A phenylalanine on one helix of the target, a transcriptional regulatory protein from Lactobacillales, marked the site where two loops of a nanobody converged. All structures and binding changes described here came from computed predictions of each variant's interface, not from measurement.

Target sequence: AATNILIVEDDPMVQFIHRNYLEKIGTFDTIYSSETIADAKKLLASRSIQLVLLAIRLKDGNGIDFLTDLRRTKQTVDVILITAANEVNIVNDALHLGVIDYLIKPFTLERFEKSIQRYRTK

Starting nanobody: QLQLVESGGGLVQAGGSMRLSCAASGSIGGYIMGWHRQAPGKQRELVAAINSRGGRYDDSVKGRFTISRDNTKNTVYLQMNSLKVEDTAVYYCARIGERIIYEWDYWGQGTQVTVSS

Here is the predicted structure of the unmutated complex.
Amino acid sequence: AATNILIVEDDPMVQFIHRNYLEKIGTFDTIYSSETIADAKKLLASRSIQLVLLAIRLKDGNGIDFLTDLRRTKQTVDVILITAANEVNIVNDALHLGVIDYLIKPFTLERFEKSIQRYRTK
Amino acid sequence: QLQLVESGGGLVQAGGSMRLSCAASGSIGGYIMGWHRQAPGKQRELVAAINSRGGRYDDSVKGRFTISRDNTKNTVYLQMNSLKVEDTAVYYCARIGERIIYEWDYWGQGTQVTVSS
């Protein structure tokens, strides 16, 4: 089955780096990217996406609010949160929303791979 | 150990163009290569990066700078057009790290670009 991932990250250089490592892992058929929540919603509505890498701070809002909206609608997409160290308390409060993992920047490629493995084995 | 040597910097008038080169002592294929800059008193910032598929740019240089590479010469280029005084900085070439995401493992010593009005 196809495994397509969406990177939701407002910094295009960070998106570029994330895409590079996702391609090295080699698990995904299509890697989509969005700089905003609004564009992410459009992609989720029009494309088959199974996993979202979601940043907490975005140009047009808070990633946790977006995750809340995803769970309130009939979206079954799996989510890995990517967060800064000073955002960990926010992430802990949001874990009940059903995320696969959360990654605290900076992290190793090995840690990134382990997070992807959790998705694949869940 | 990979070595990176930048060249091509100098003095240029605002509105002008300049091309920087970064010669690598070994293969750069399969890696993201990046151009960073550091203005006096400011943090070093990534302005352009390139992989096997193409380049990406910081908003401050998009449309004006172009990153490219020649893997047969192990060289990365930065074409800088429509230069502004705020582009004045030391420009560094770097290769992405293999283990820690967001870290760059190898750096050049830098080349000064000065844009005068």

Residues were numbered sequentially along each chain, without an antibody scheme. The phenylalanine, target Phe16, lay against the nanobody's CDR1 and CDR2 loops, while CDR3 reached from the same helix to the target segment around Phe107. Each candidate was made from, and compared with, the best design so far, termed the reference.

## Candidate 1: position 96

The mutation p.Ile96Met replaced a CDR3 isoleucine that rested on target Ile17. Computed binding went up, and the candidate became the reference. Methionine kept that contact and also reached target Tyr21, probably through its longer, flexible side chain. Elsewhere, binder Gly30 and Asn51 gained hydrogen bonds to target Lys24 and Asn20, respectively.

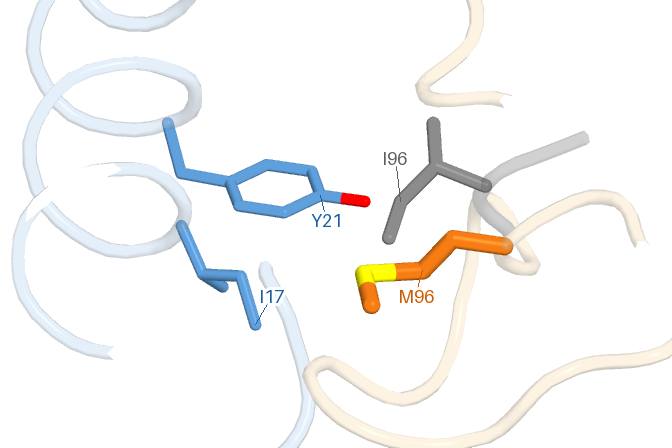
The p.Ile96Met site, with the old side chain in gray, the new one in orange, and target Ile17 and Tyr21 in blue. These views use one predicted model apiece and draw its polar contacts as dashes; a bond that most other predictions lack is treated as absent in the text.

## Candidate 2: positions 96 and 98

In p.Met96Gly/p.Glu98Met, the methionine against target Ile17 and Tyr21 changed along with a glutamate that grazed target Leu109. The candidate came out far behind in the prediction and could not be placed reliably on the target. Glycine may have left a hydrophobic gap, although the two mutations were not separated.

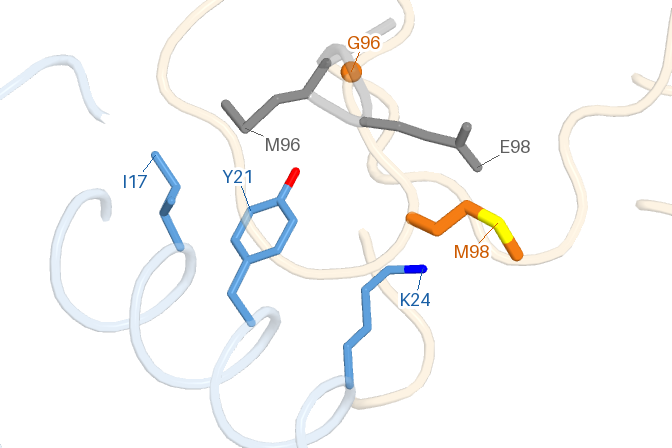
The p.Met96Gly/p.Glu98Met variant overlaid on the reference pose, near target Ile17, Tyr21 and Lys24.

## Candidate 3: positions 56 and 97

The pair p.Arg56Glu/p.Gly97Ser altered CDR2 and CDR3. The arginine had lain against target Pro12, Met13 and Phe16, hydrogen-bonding to the Pro12 backbone, while the glycine's backbone bonded to target Tyr21. The pair was predicted to be helpful and was carried forward. Glu56 covered the same residues without the hydrogen bond, Ser97 kept the backbone bond, and binder Ile100 lost its packing against target Pro106. These contacts did not explain the gain.

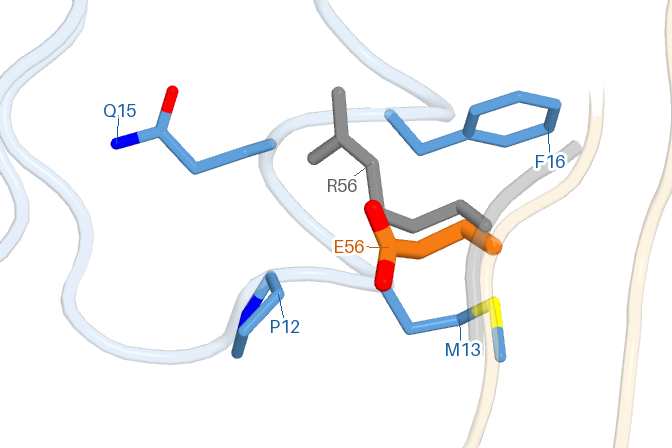
The p.Arg56Glu site beside target Pro12, Met13, Gln15 and Phe16.

## Candidate 4: position 53

With p.Arg53Asn, CDR2 gave up an arginine that leaned on target Glu23 and formed a salt bridge with it. Computed binding was essentially unchanged, and the reference stood. Asparagine hydrogen-bonded to the same glutamate, suggesting that a neutral polar partner sufficed.

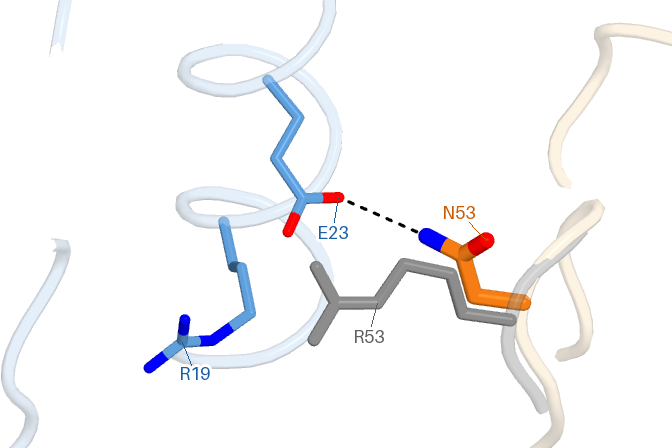
The p.Arg53Asn site with target Arg19 and Glu23.

## Candidate 5: position 102

The mutation p.Tyr102Val replaced a CDR3 tyrosine nestled among target Val14, Ile17, His18, Lys105, Pro106 and Phe107, and hydrogen-bonded to His18. It was computed to be highly unfavorable, and no dependable binding arrangement emerged. Valine was probably too short to bridge the target's helix and loop.

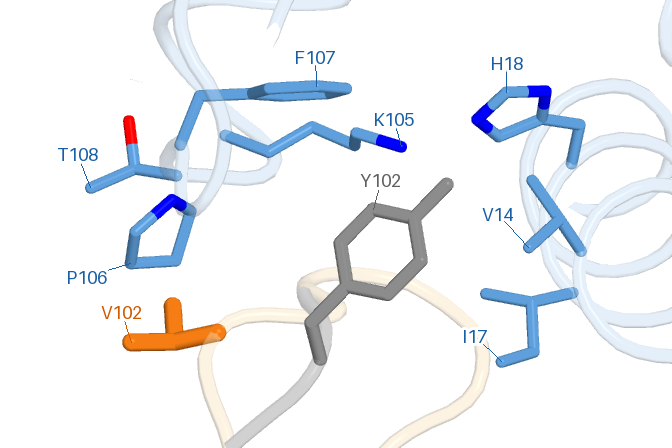
The p.Tyr102Val variant overlaid on the reference pose, among target Val14, Ile17, His18 and Lys105 to Thr108.

## Candidate 6: position 101

Next door, p.Ile101Tyr changed an isoleucine that contacted target Tyr21, Phe107, Thr108, Leu109 and Phe112 and shared a backbone hydrogen bond with Phe107. Computed binding went down sharply, leaving the nanobody's placement uncertain. This largely hydrophobic pocket may have had no room for a rigid ring with a polar tip.

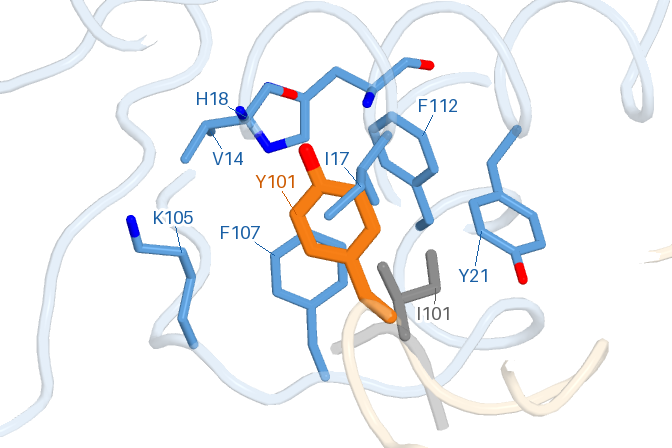
The p.Ile101Tyr variant overlaid on the reference pose, with target residues including Tyr21, Phe107 and Phe112.

## Candidate 7: position 102

The mutation p.Tyr102Phe removed only the hydroxyl of the tyrosine that sat between the target's helix and loop and bonded to His18. It was predicted to be harmless, with no clear gain, so tyrosine was retained. Phenylalanine lost the hydrogen bond but touched the same residues, implying that the ring mattered more than its hydroxyl.

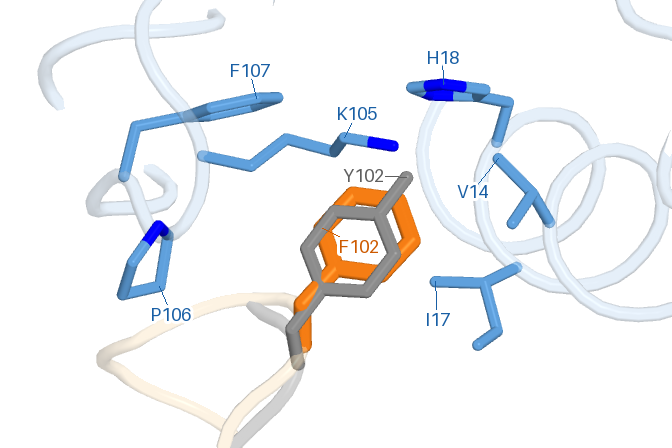
The p.Tyr102Phe site among target Val14, Ile17, His18 and Lys105 to Phe107.

## Candidate 8: positions 51 and 96

In p.Asn51Ser/p.Met96Leu, the outgoing asparagine had touched target Phe16 and hydrogen-bonded to Asn20, while the methionine had covered target Ile17 and Tyr21. The pair was predicted to diminish binding greatly. With no trustworthy complex to inspect, neither the shorter polar side chain nor the branched leucine could be singled out.

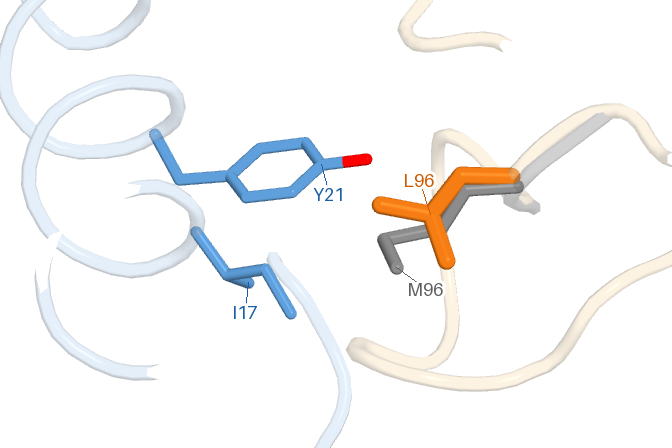
The p.Met96Leu mutation overlaid on the reference pose, beside target Ile17 and Tyr21.

## Candidate 9: positions 50 and 102

The pair p.Ile50Phe/p.Tyr102Trp enlarged an isoleucine that brushed target Phe16 and the tyrosine lodged by target His18 and Phe107. It came out behind in the prediction. Phe50 remained peripheral, while Trp102 kept the His18 bond but lost Phe107, and binder Ile32 slipped off Phe16. The larger ring system may have fitted less well, though its effect was not isolated.

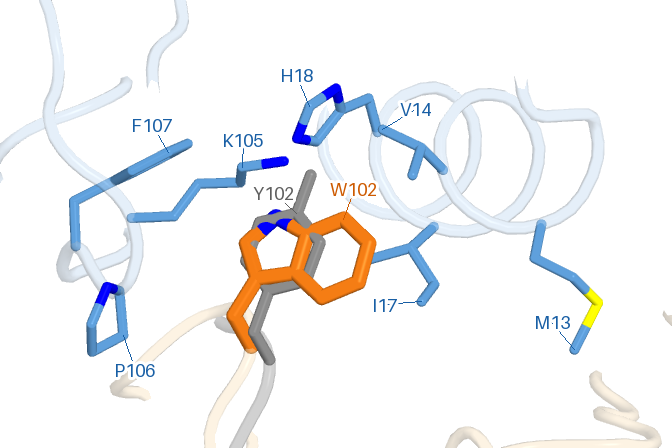
The p.Tyr102Trp site with target Met13, Val14, Ile17, His18 and Lys105 to Phe107.

## Candidate 10: positions 53 and 102

With p.Arg53Pro/p.Tyr102Glu, both the arginine paired with target Glu23 and the tyrosine spanning the target's helix and loop were replaced. Computed binding went down. Pro53 made no lasting contact, while Glu102 bonded to target His18 and formed a salt bridge with Lys105 but lost Pro106 and Phe107. The new charge pair apparently could not offset the combined losses.

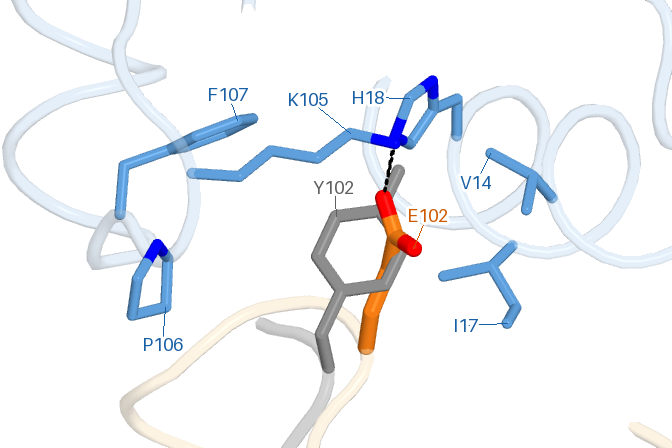
The p.Tyr102Glu site among target Val14, Ile17, His18 and Lys105 to Phe107.

## Candidate 11: positions 32 and 96

The mutations p.Ile32Met/p.Met96Leu changed two residues that shared target Ile17 and Tyr21, with the CDR1 isoleucine also touching Phe16 and Asn20. Together they were predicted to boost binding, and both entered the reference. Leu96 held Ile17 and Tyr21, Met32 kept all its predecessor's partners except Tyr21, and binder Glu98 settled against target Lys24. Exchanging the places of a flexible and a branched side chain plausibly improved their joint fit, even though binder Tyr102 lost target Val14 and Pro106.

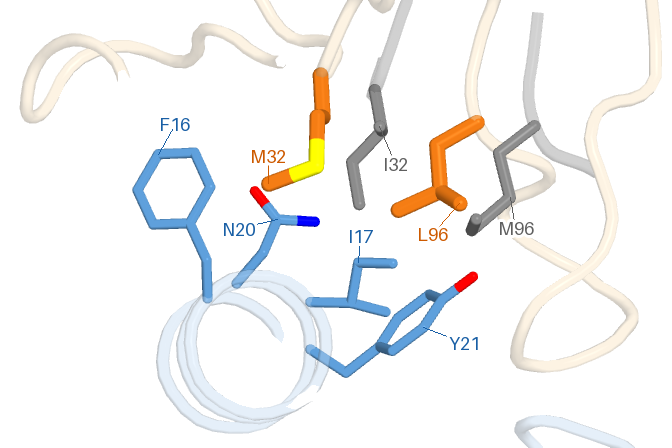
The p.Ile32Met/p.Met96Leu sites against target Phe16, Ile17, Asn20 and Tyr21.

## Candidate 12: position 32

The reversion p.Met32Ile replaced the methionine lying on target Phe16, Ile17 and Asn20. It was predicted to be very harmful, and the complex had no well-defined geometry. Because Ile32 had been tolerated alongside binder Met96, the likely difficulty was its pairing with Leu96. Candidate 8 had carried that same pairing, so its serine need not have been responsible.

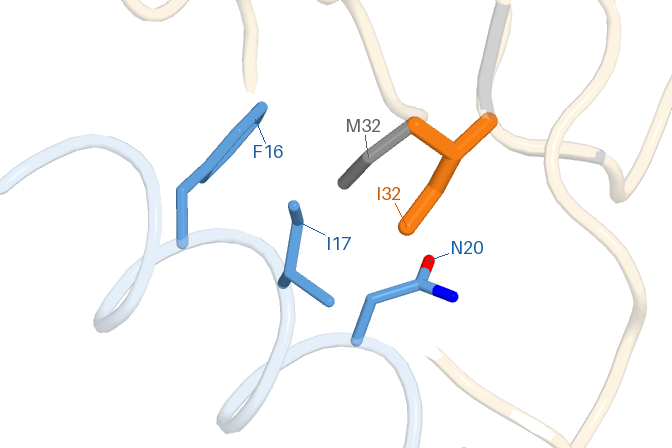
The p.Met32Ile variant overlaid on the reference pose, with target Phe16, Ile17 and Asn20.

## Candidate 13: position 97

The mutation p.Ser97Ile altered a residue whose backbone hydrogen-bonded to target Tyr21. The candidate finished far behind in the prediction, without a credible bound orientation. Glycine and serine had both supported the bond, so a side chain branching next to the backbone may have distorted CDR3.

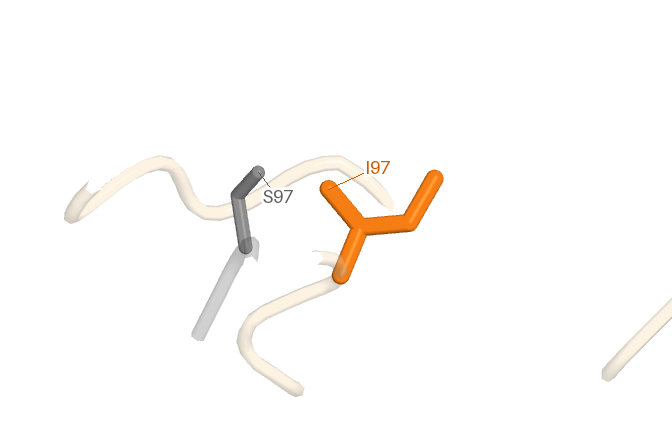
The p.Ser97Ile variant overlaid on the reference pose, with no target residue near enough to draw.

## Candidate 14: positions 51 and 56

In p.Asn51Gln/p.Glu56Ile, the asparagine that touched target Phe16 and bonded to Asn20 changed together with the glutamate over target Pro12, Met13 and Phe16. The combination was computed to be unfavorable. Ile56 preserved its predecessor's contacts, whereas Gln51 touched Phe16 and Asn20 without the hydrogen bond. A longer amide may have been misaligned, but a cost from Ile56 could not be excluded.

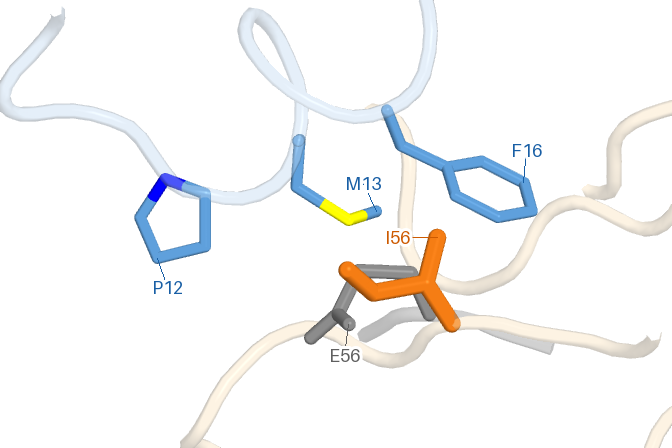
The p.Glu56Ile site beside target Pro12, Met13 and Phe16.

## Candidate 15: positions 96 and 100

The pair p.Leu96Ile/p.Ile100Tyr replaced the leucine on target Ile17 and Tyr21 and an isoleucine that skimmed target Tyr21 and Pro106 to Thr108. Computed binding went down steeply, and no reliable interface was obtained. Either the shifted branch at 96 or the added bulk at 100 could have disturbed CDR3.

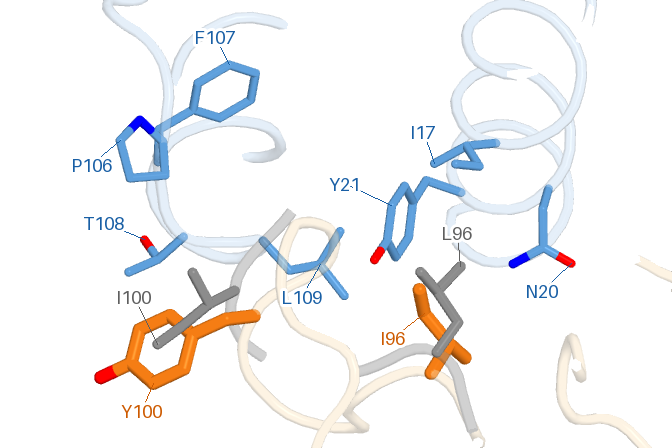
The p.Leu96Ile/p.Ile100Tyr variant overlaid on the reference pose, near target Ile17, Asn20, Tyr21 and Pro106 to Leu109.

## Candidate 16: positions 30 and 32

Within CDR1, p.Gly30Thr/p.Met32Ile changed a glycine whose backbone bonded to target Lys24 and the methionine on target Phe16, Ile17 and Asn20. The pair was predicted to be strongly harmful. Thr30 made no persistent contact, Ile32 missed Ile17, and binder Asn51 lost its bond to Asn20. Since p.Met32Ile alone had already caused a large predicted loss, threonine's share remained unclear.

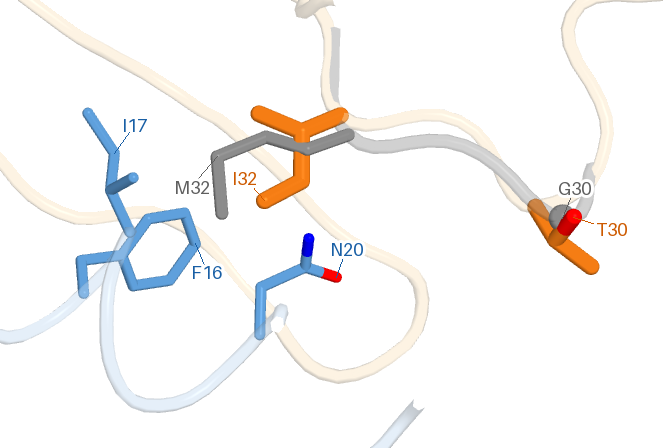
The p.Gly30Thr/p.Met32Ile sites with target Phe16, Ile17 and Asn20.

## Candidate 17: position 51

The mutation p.Asn51Pro removed the amide that lay against target Phe16 and bonded to Asn20. It was predicted to diminish binding severely. Proline still touched Phe16, and binder Ser52 took over hydrogen bonding to Asn20. However, binder Arg53 lost its salt bridge to target Glu23, and binder Glu56 left target Met13 and Phe16, suggesting that proline's constrained backbone had reshaped CDR2.

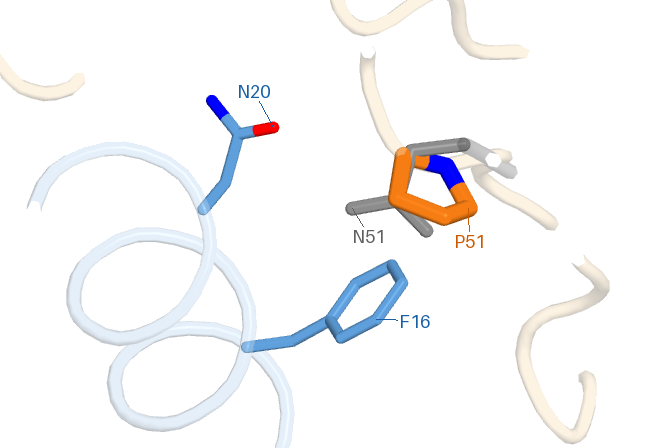
The p.Asn51Pro site beside target Phe16 and Asn20.

## Candidate 18: position 97

With p.Ser97Arg, a long, charged residue replaced the serine whose backbone bonded to target Tyr21. The candidate came out behind in the prediction. The bond survived, but binder Leu96 and Glu98 lost their packing against target Ile17 and Lys24, respectively, and binder Asp58 approached the similarly charged target Asp11. The extra bulk probably shifted the interface, though less disruptively than isoleucine's branching.

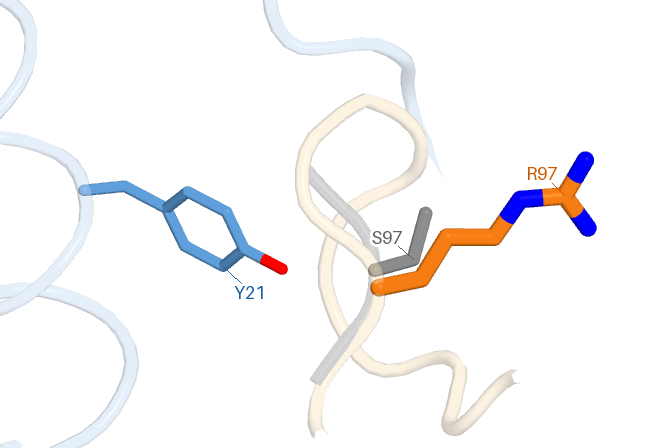
The p.Ser97Arg site with target Tyr21.

## Candidate 19: positions 51 and 99

The pair p.Asn51Thr/p.Arg99Gly altered the asparagine at target Phe16 and Asn20 and an arginine bonded, backbone to backbone, with target Leu109. It was computed to be unfavorable. Gly99 preserved the backbone bond, while Thr51 kept Phe16 but lost the bond to Asn20. That loss, greater loop flexibility from glycine, or both may have been responsible.

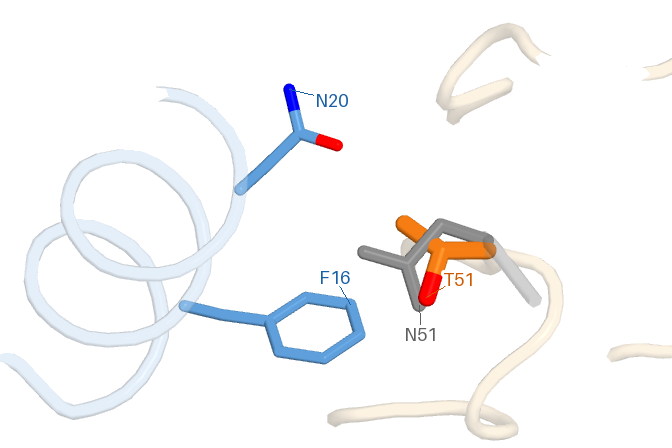
The p.Asn51Thr site beside target Phe16 and Asn20.

## The final design and the target's preferences

Candidate 11 was the best design overall and came out far ahead of the start in the prediction. It carried p.Ile32Met/p.Arg56Glu/p.Ile96Leu/p.Gly97Ser, and its interface was modelled with confidence.

Final nanobody: QLQLVESGGGLVQAGGSMRLSCAASGSIGGYMMGWHRQAPGKQRELVAAINSRGGEYDDSVKGRFTISRDNTKNTVYLQMNSLKVEDTAVYYCARLSERIIYEWDYWGQGTQVTVSS

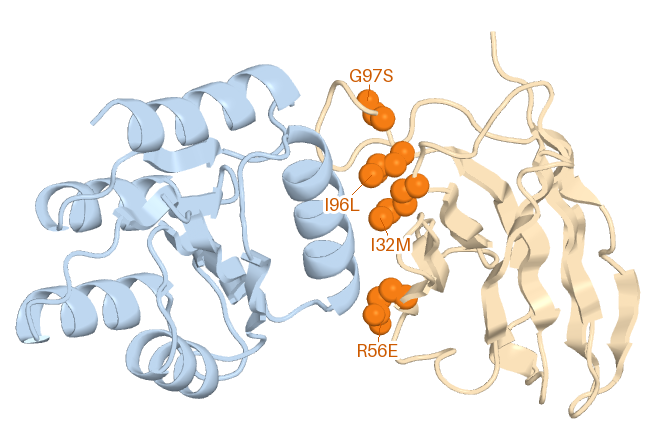
The final complex, with the target in pale blue, the nanobody in pale orange, and side chains differing from the start as orange spheres.

The predictions favored hydrophobic cover over target Phe16, Ile17 and Tyr21, supplied by binder positions 32 and 96 as a pair, with Met32 and Leu96 the best combination tried. Near target Phe107, they favored isoleucine at binder position 101 and a single aromatic ring, tyrosine or phenylalanine, at 102. Backbone hydrogen bonds from binder positions 30, 97, 99 and 101 accompanied this packing, and a small residue suited 97.

In CDR2, the predictions favored keeping Asn51, which both touched target Phe16 and bonded to Asn20, although only proline was tried there in isolation. Binder position 53 accepted arginine or asparagine opposite target Glu23, and Glu56 was supported only jointly with Ser97. The clearest things to avoid in the binder, according to the predictions, were Ile32 combined with Leu96, proline at 51, isoleucine or arginine at 97, tyrosine at 101, and valine in place of the ring at 102.